User: The target is (5-formylfuran-3-yl)methyl phosphate synthase from a Candidatus Bathyarchaeota archaeon.

Target sequence: MKLLVSVLDEIEAQEAVEGGVDIVDVKNPVEGALGASLPRIVEAVKKVVPKNVELSMAVGDAPDLPGTVSLAVLGAIQLGVDYVKVGLYGPRTIERAYCLMKEVCEVVKFYGPKTKIVLTGYADFRRVGCLSPQEILKVAEKVDIDVLMIDTKVKDGKSSFEFLDENELKSFTKKAHQMNLTVALAGSLSKNDVMKAGRIGVDIVGFRSTVCGGDRINGRVQRKLVEELTQLVSKF

Starting nanobody: QVQLVESGGGLVRTGGSLRLSCAASGSIISNNNVKWYRQAPGLQREWIATIRPQDSVAYASSVEGRFTGSRENEETVYLYLNNLEPEDTAVYYCEVKDPRKFVSYWGQGTQVTVSS

This is the structural model for those sequences.
């Protein structure tokens, strides 16, 4: 199981790297749960991320606007990230989500075929009115993506486990693995949730608040807290 | 050592059909995505289809509706090329990839030539 840490800038990226993270993820909370960072920030983070650590960025809680989302994905490719994360927020039907993700895949396959595509759904889909994890699995059947991820859309301190139980996440993970996909889990997770993630069998577990001392607003990523998570995650 | 073998290429007329196969011994085909690519002279390699272990298939827009991918058995997948056009002329390759194990195998390719 690999550790992903979401960072806001190169200072936090350096702390996460020194803490032994597997994947540095660049997010902009001002623009949403999967808010896109400015290109100059992504480049600054990239400079401090060594070759043995993968770089991820989000390109939005995506609207149902394939042209806009495809251009954002092209921008992520140009920046040379290893993963591009698309939050499947705006499409409200499987068919609309398929149309969006098909255009994303076409852009990646043509312009940056080494970039891995992360299709992200939301554990709290009921409270925000987007597609369920099961509907996202159906979308993934018809598009060539690399990772299925579950995160939370609303960042109010409630974890993904408050919206999806361990058995639901096990079923999701099994179905994704049967499609030969990697599974990532995030969404306000705590240290105690590493054990649950291990039992579920996810491939990647993602954190921010826990490595910021619990204070998302005023806290910063701390090397020591990342080290503690790295040790816990290595057991799986 | 595992080796992928593409076969079934050839010369066909516009509107014709071919069946390509991708085969390997062992279980690497049954357990993994099989991806099809093509490369025309002077052009970059183009992804055209991904056949998942659960028989679902993703297609590139350029071939959707004309090409069909399927699994024959644990060692062989097919790509059916229908309504072929001169622009489909290329060397066709298969790749077997396990993204969780970071393992990738390639075949040597099979030539498809579509005449007018």

Model: All structures and binding effects discussed here are computed predictions, not measurements.

User: Numbering each chain sequentially, the first trial is N31→Y in the nanobody's CDR1. N31 only grazes target N180. What happens?

Model: Predicted affinity falls sharply, and the variant cannot be placed reliably on the target. So faint an original contact does not explain the loss.

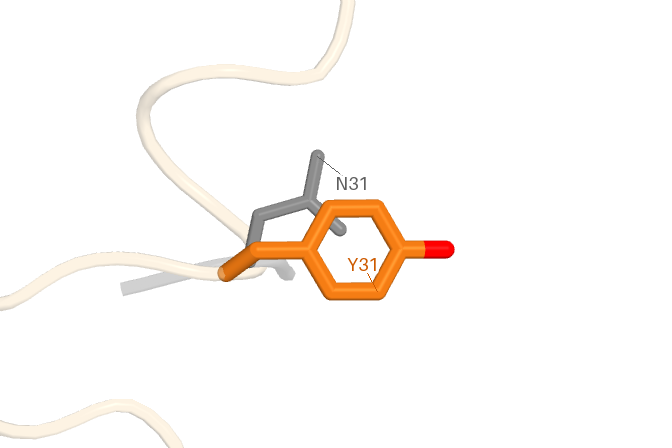
N31→Y, with the old side chain gray and the new one orange; target residues, blue in these close-ups, are too distant to appear here. The close-ups each come from a single predicted structure, whose polar contacts are dashed; the description keeps to bonds found in a majority of the models.

User: What about R52→K in CDR2? The arginine hydrogen-bonds to the target backbone at A140, V143 and M179, and rests against M179.

Model: It ranks about the same, so the starting design remains the current lead. Lysine keeps the bonds to A140 and V143 and leans on E141 instead of M179. Either long, positive side chain seems able to reach these backbone oxygens.

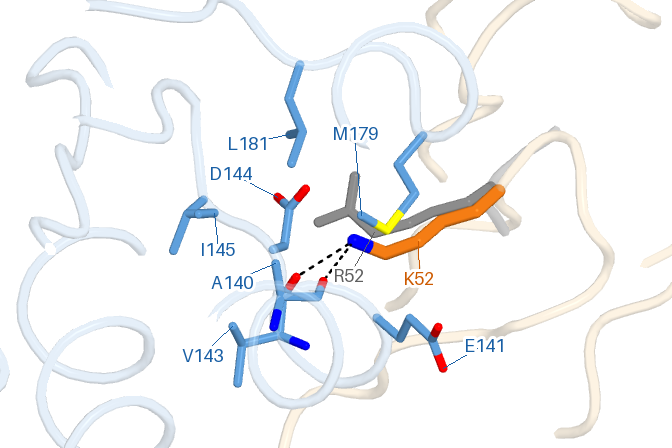
R52→K among target A140, E141, V143 and M179.

User: Next is Y59→I in CDR2, where the tyrosine brushes target K102 and E106.

Model: This is predicted to bind worse, and its placement is uncertain. Those light contacts offer no clear reason, though a branched side chain might disturb the nanobody's local shape.

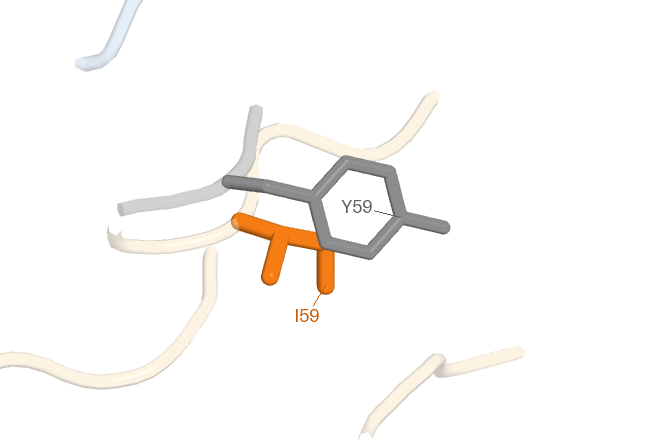
Y59→I, with no target residue near enough to draw.

User: And A58→D? This CDR2 alanine nestles against target K142 and V143.

Model: The calculation strongly disfavors it and finds no dependable binding pose. Aspartate probably crowds a snug spot while bringing negative charge near target E141 and D144.

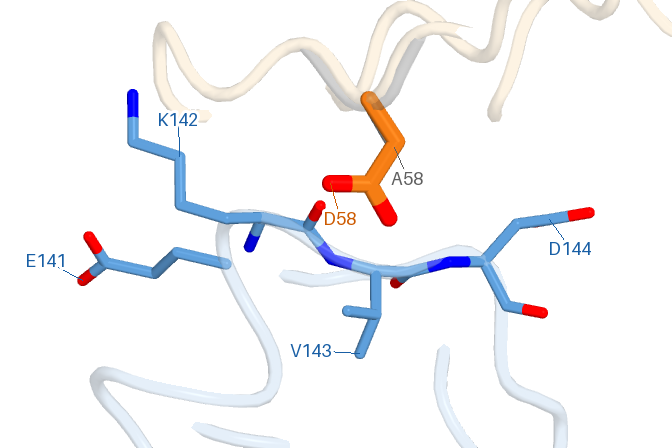
A58→D laid onto the earlier pose, beside target E141, K142, V143 and D144.

User: One trial combines N33→M, A58→Q, P99→Y and R100→T. N33 has a backbone hydrogen bond to target N180, A58 meets K142 and V143, and in CDR3, P99 lies against N180 and R100 against H177.

Model: It ranks far lower, with no trustworthy pose. Larger side chains at 33, 58 and 99 may crowd the interface, but no single change can be blamed.

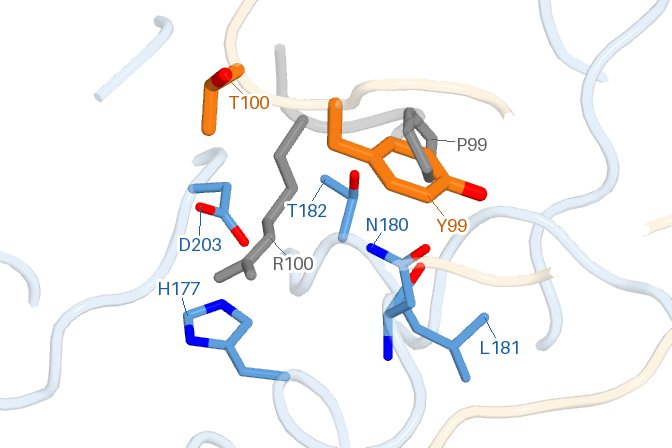
P99→Y and R100→T laid onto the earlier pose, near target H177, N180 and D203.

User: How about N32→A, A58→D, R100→L and F102→Y? N32 skims target N180, A58 sits against K142 and V143, R100 contacts H177, and F102 just reaches K116.

Model: The variant is predicted to bind much more weakly, and its position is unresolved. A58→D is strongly disfavored alone and could account for this, so we learn little about the other changes.

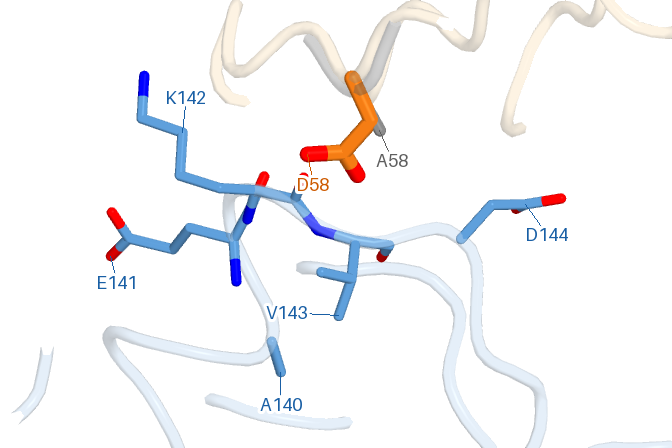
A58→D laid onto the earlier pose, alongside target A140 through D144.

User: Now take R52→W, D98→S, R100→D and F102→H. R52 bonds to the target backbone at A140, V143 and M179, D98 has no lasting contact, R100 rests on H177, and F102 brushes K116.

Model: Predicted affinity drops steeply, and no clear pose emerges. Tryptophan is unlikely to reproduce arginine's backbone bonds, and aspartate at 100 could repel target D203, but their effects cannot be separated.

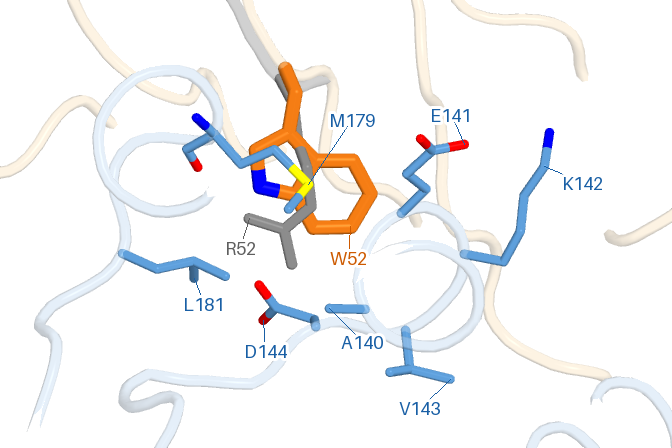
R52→W laid onto the earlier pose, near target A140, V143, D144 and M179.

User: What does R52→I do alone, at that position bonding to target A140, V143 and M179?

Model: It ranks far lower and cannot be positioned reliably. Isoleucine's side chain donates no hydrogen bonds. Since lysine is tolerated, this site appears to need a long, positive donor more than hydrophobic contact with M179.

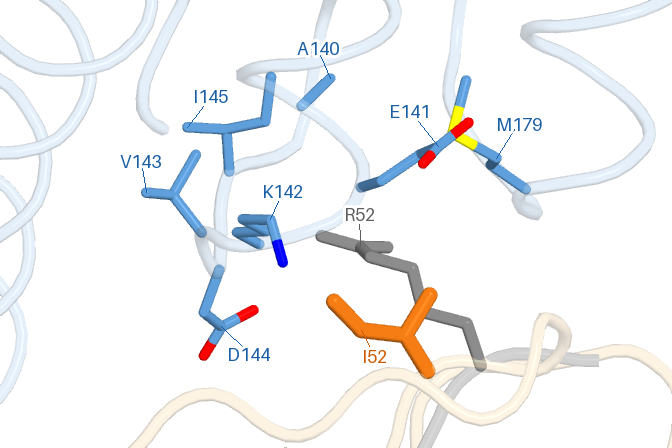
R52→I beside target A140, V143 and M179.

User: Next comes P99→N in CDR3. The proline lies against target N180.

Model: Predicted affinity rises greatly, and this becomes the current lead. N99 sits against target D146 and N180, hydrogen-bonds to the backbone of D146, and uses its own backbone to bond with N180 and T182. The nanobody's N32 and the backbone of R100 also gain bonds to N180, and R100 forms a salt bridge with target D203. Proline lacks a backbone NH and restricts the chain, so replacing it plausibly supplies a donor and lets CDR3 settle against the target's loop.

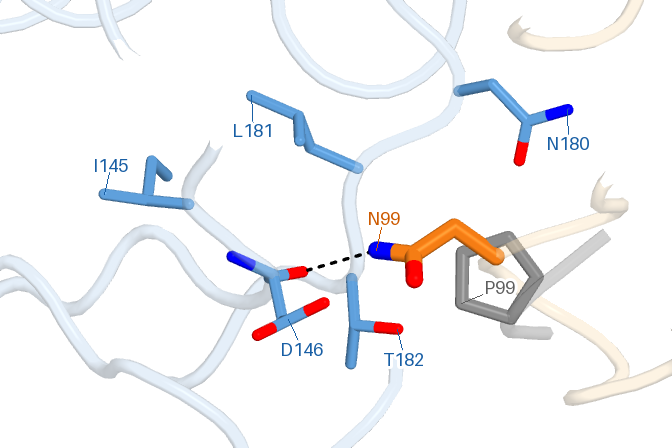
P99→N next to target D146, N180 and T182.

User: On that lead, what about K35→E, P53→G, Y59→F and F102→R? K35 forms a salt bridge with target D144 but lies near the like-charged K109. P53 contacts M179 and N180, Y59 grazes K102 and E106, and F102 now rests against K116.

Model: The set is strongly disfavored by the calculation, with no credible pose. Glutamate at 35 might suit target K109 but would oppose D144, and arginine at 102 would face the positive K116. Both are possible causes, neither tested alone.

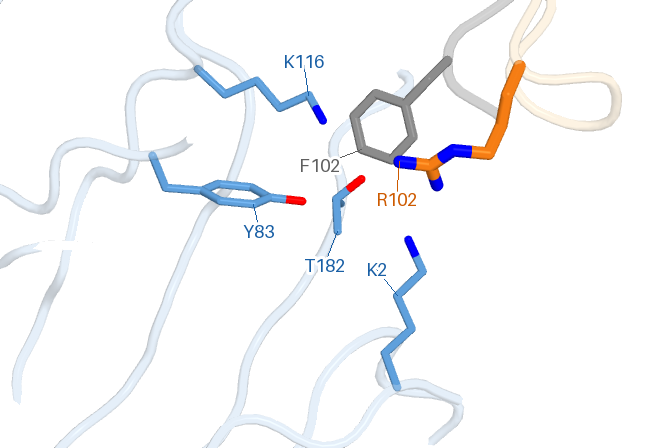
F102→R laid onto the earlier pose, near target K2, Y83, K116 and T182.

User: Consider S56→D, D98→I, N99→Q and F102→Y. S56 hydrogen-bonds to target E141's backbone, D98 skims N180, N99 bonds to D146, N180 and T182, and F102 leans on K116.

Model: This is predicted to bind far worse, and its placement is unclear. Aspartate may repel target E141, and glutamine may be too long for asparagine's niche, though the combination hides which matters.

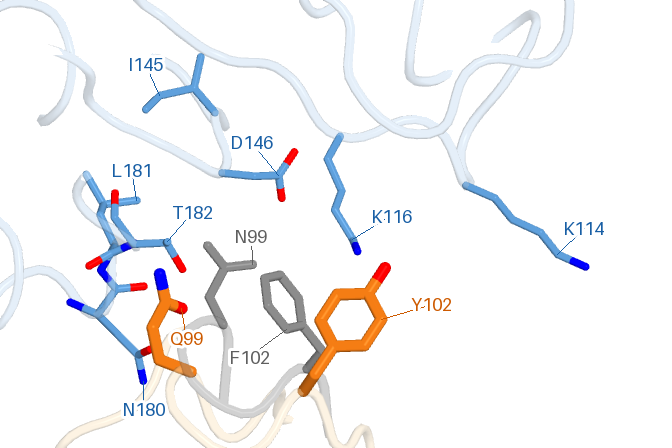
N99→Q and F102→Y laid onto the earlier pose, near target K116, D146, N180 and T182.

User: And R52→Y? In the current lead, R52 bonds to the target backbone at A140 and V143 and touches M179.

Model: Predicted affinity falls a long way, without a settled pose. Tyrosine can donate a hydrogen bond, but its stiff, uncharged ring probably cannot engage these oxygens as arginine and lysine do.

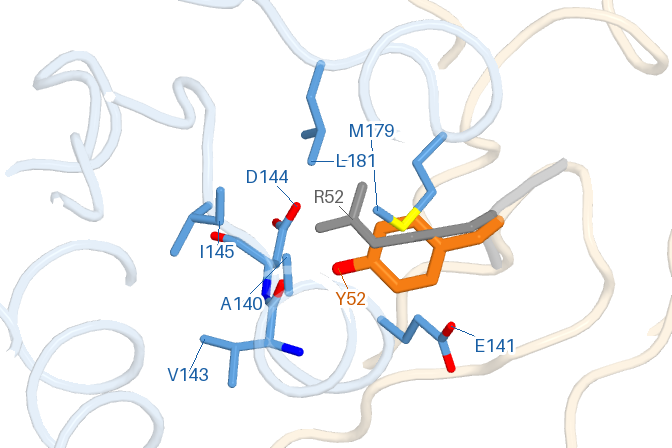
R52→Y laid onto the earlier pose, beside target A140, V143 and M179.

User: Another trial makes R52→K, Q54→N, V57→T and D98→N. R52 bonds to target A140 and V143, Q54 touches and hydrogen-bonds to Q178, V57 brushes E141 and K142, and D98 grazes N180.

Model: It is predicted to bind more tightly and becomes the current lead, carrying all four changes forward. K52 bonds to the target backbone at A140, E141 and V143 while touching M179. N54 stays against Q178 without the hydrogen bond, and T57 and N98 remain marginal contacts. The nanobody's N33 gains contact with target N180, and R100 with L181, while N32 loses its bond to N180 and N99 lets go of D146.

These mixed shifts do not clearly explain the gain. R52→K alone makes little difference in the starting design, and the other changes are not isolated.

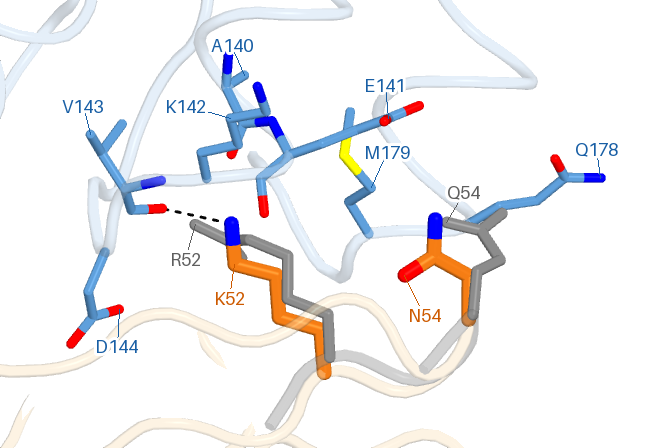
R52→K and Q54→N near target A140, E141, V143, Q178 and M179.

User: What about N33→T, N54→D, T57→Y and Y59→I? N33 lies against target N180 and N54 against Q178, T57 skims E141 and K142, and Y59's backbone now bonds to K102.

Model: The variant ranks far lower and has no reliable pose. Y59→I, disfavored alone in the starting design, may contribute, but the rest of the loss cannot be assigned.

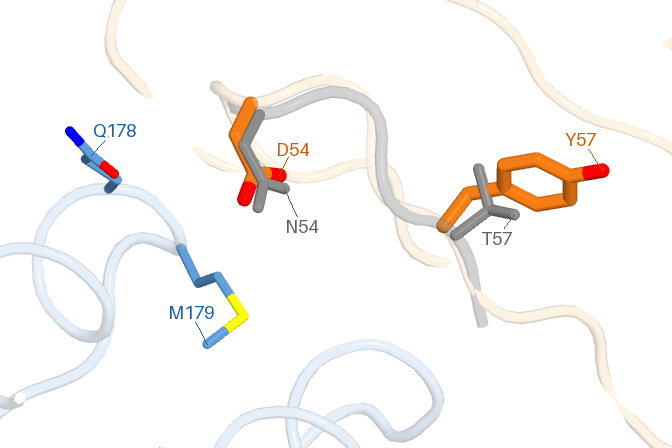
N54→D and T57→Y laid onto the earlier pose, near target Q178 and M179.

User: And N32→S in CDR1, where the asparagine only brushes target N180?

Model: Predicted affinity is essentially unchanged, so the current lead keeps N32. Serine touches N180 just as lightly, while the nanobody's N33 gains a hydrogen bond to it. This peripheral position seems to accept either small polar residue.

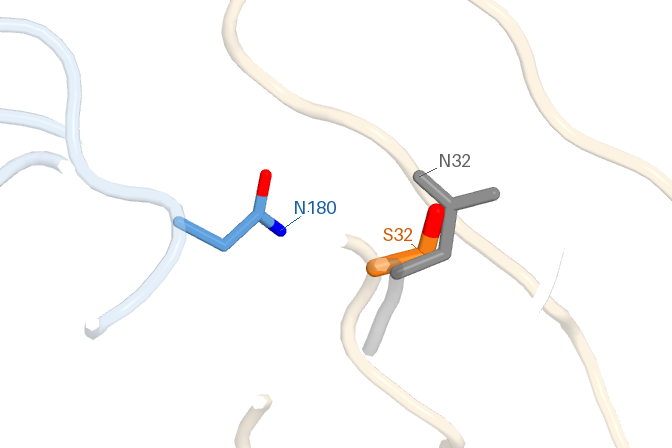
N32→S beside target N180.

User: Then there is K52→R, T57→V, N98→D and N99→P. K52 bonds to target A140, E141 and V143, T57 grazes E141 and K142, N98 skims N180, and N99 lies against N180 with a backbone bond to it.

Model: It is predicted to bind much worse. R52 bonds to the target backbone at A140, V143 and M179, and V57 and D98 make only faint contacts. P99 touches N180 without the hydrogen bond, and R100 loses its bond to target H177 and its salt bridge with D203. This roughly mirrors P99→N, making proline the likeliest cause, although the other reversions may contribute.

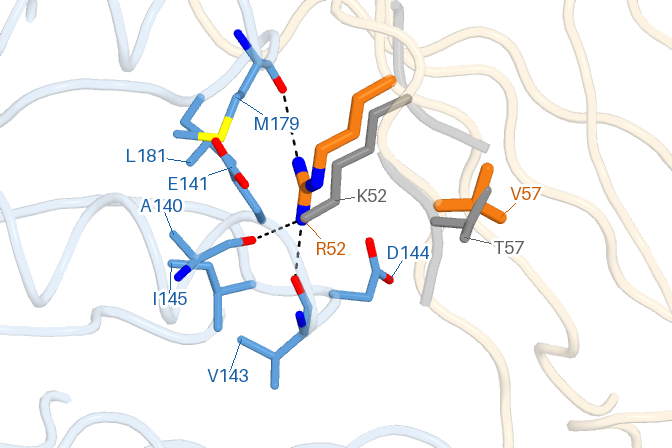
K52→R and T57→V near target A140, E141, V143 and M179.

User: Which design is best overall, and what does this target want?

Model: The best carries R52→K, Q54→N, V57→T, D98→N and P99→N. It ranks far above the start, with moderate confidence in its predicted interface.

Final sequence: QVQLVESGGGLVRTGGSLRLSCAASGSIISNNNVKWYRQAPGLQREWIATIKPNDSTAYASSVEGRFTGSRENEETVYLYLNNLEPEDTAVYYCEVKNNRKFVSYWGQGTQVTVSS

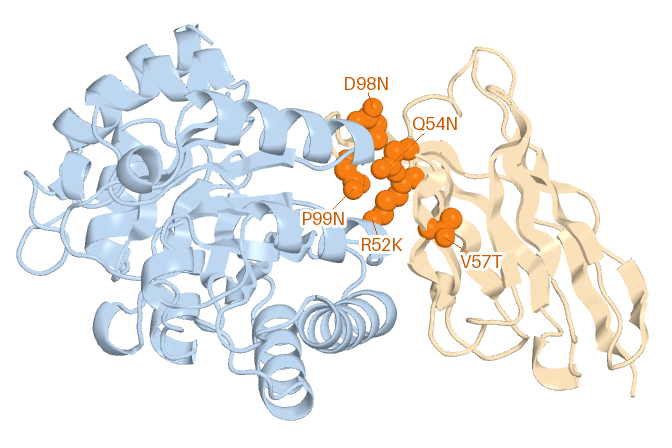
The final complex, with the target pale blue, the nanobody pale orange and side chains that differ from the start as orange spheres.

The predictions favor lysine or arginine at nanobody position 52, reaching the target backbone from A140 to V143, where a helix gives way to a loop. In CDR3 they favor asparagine over proline at 99, with a backbone bond to target N180 and the neighboring R100 engaging H177 and D203. Small, neutral alanine suits position 58, and tyrosine is preferred to isoleucine at 59.

Other modelled contacts are not tested individually. The nanobody's K35 and T50 offer charge and a hydroxyl to target D144, W47 covers K109 and D144, and P53 lies against M179 and N180. Framework Q44, S61 and E64 make polar contacts with the target helix spanning Y98 to F110.

The calculations argue against hydrophobic or aromatic residues at 52, aspartate at 58, tyrosine at 31 and proline at 99.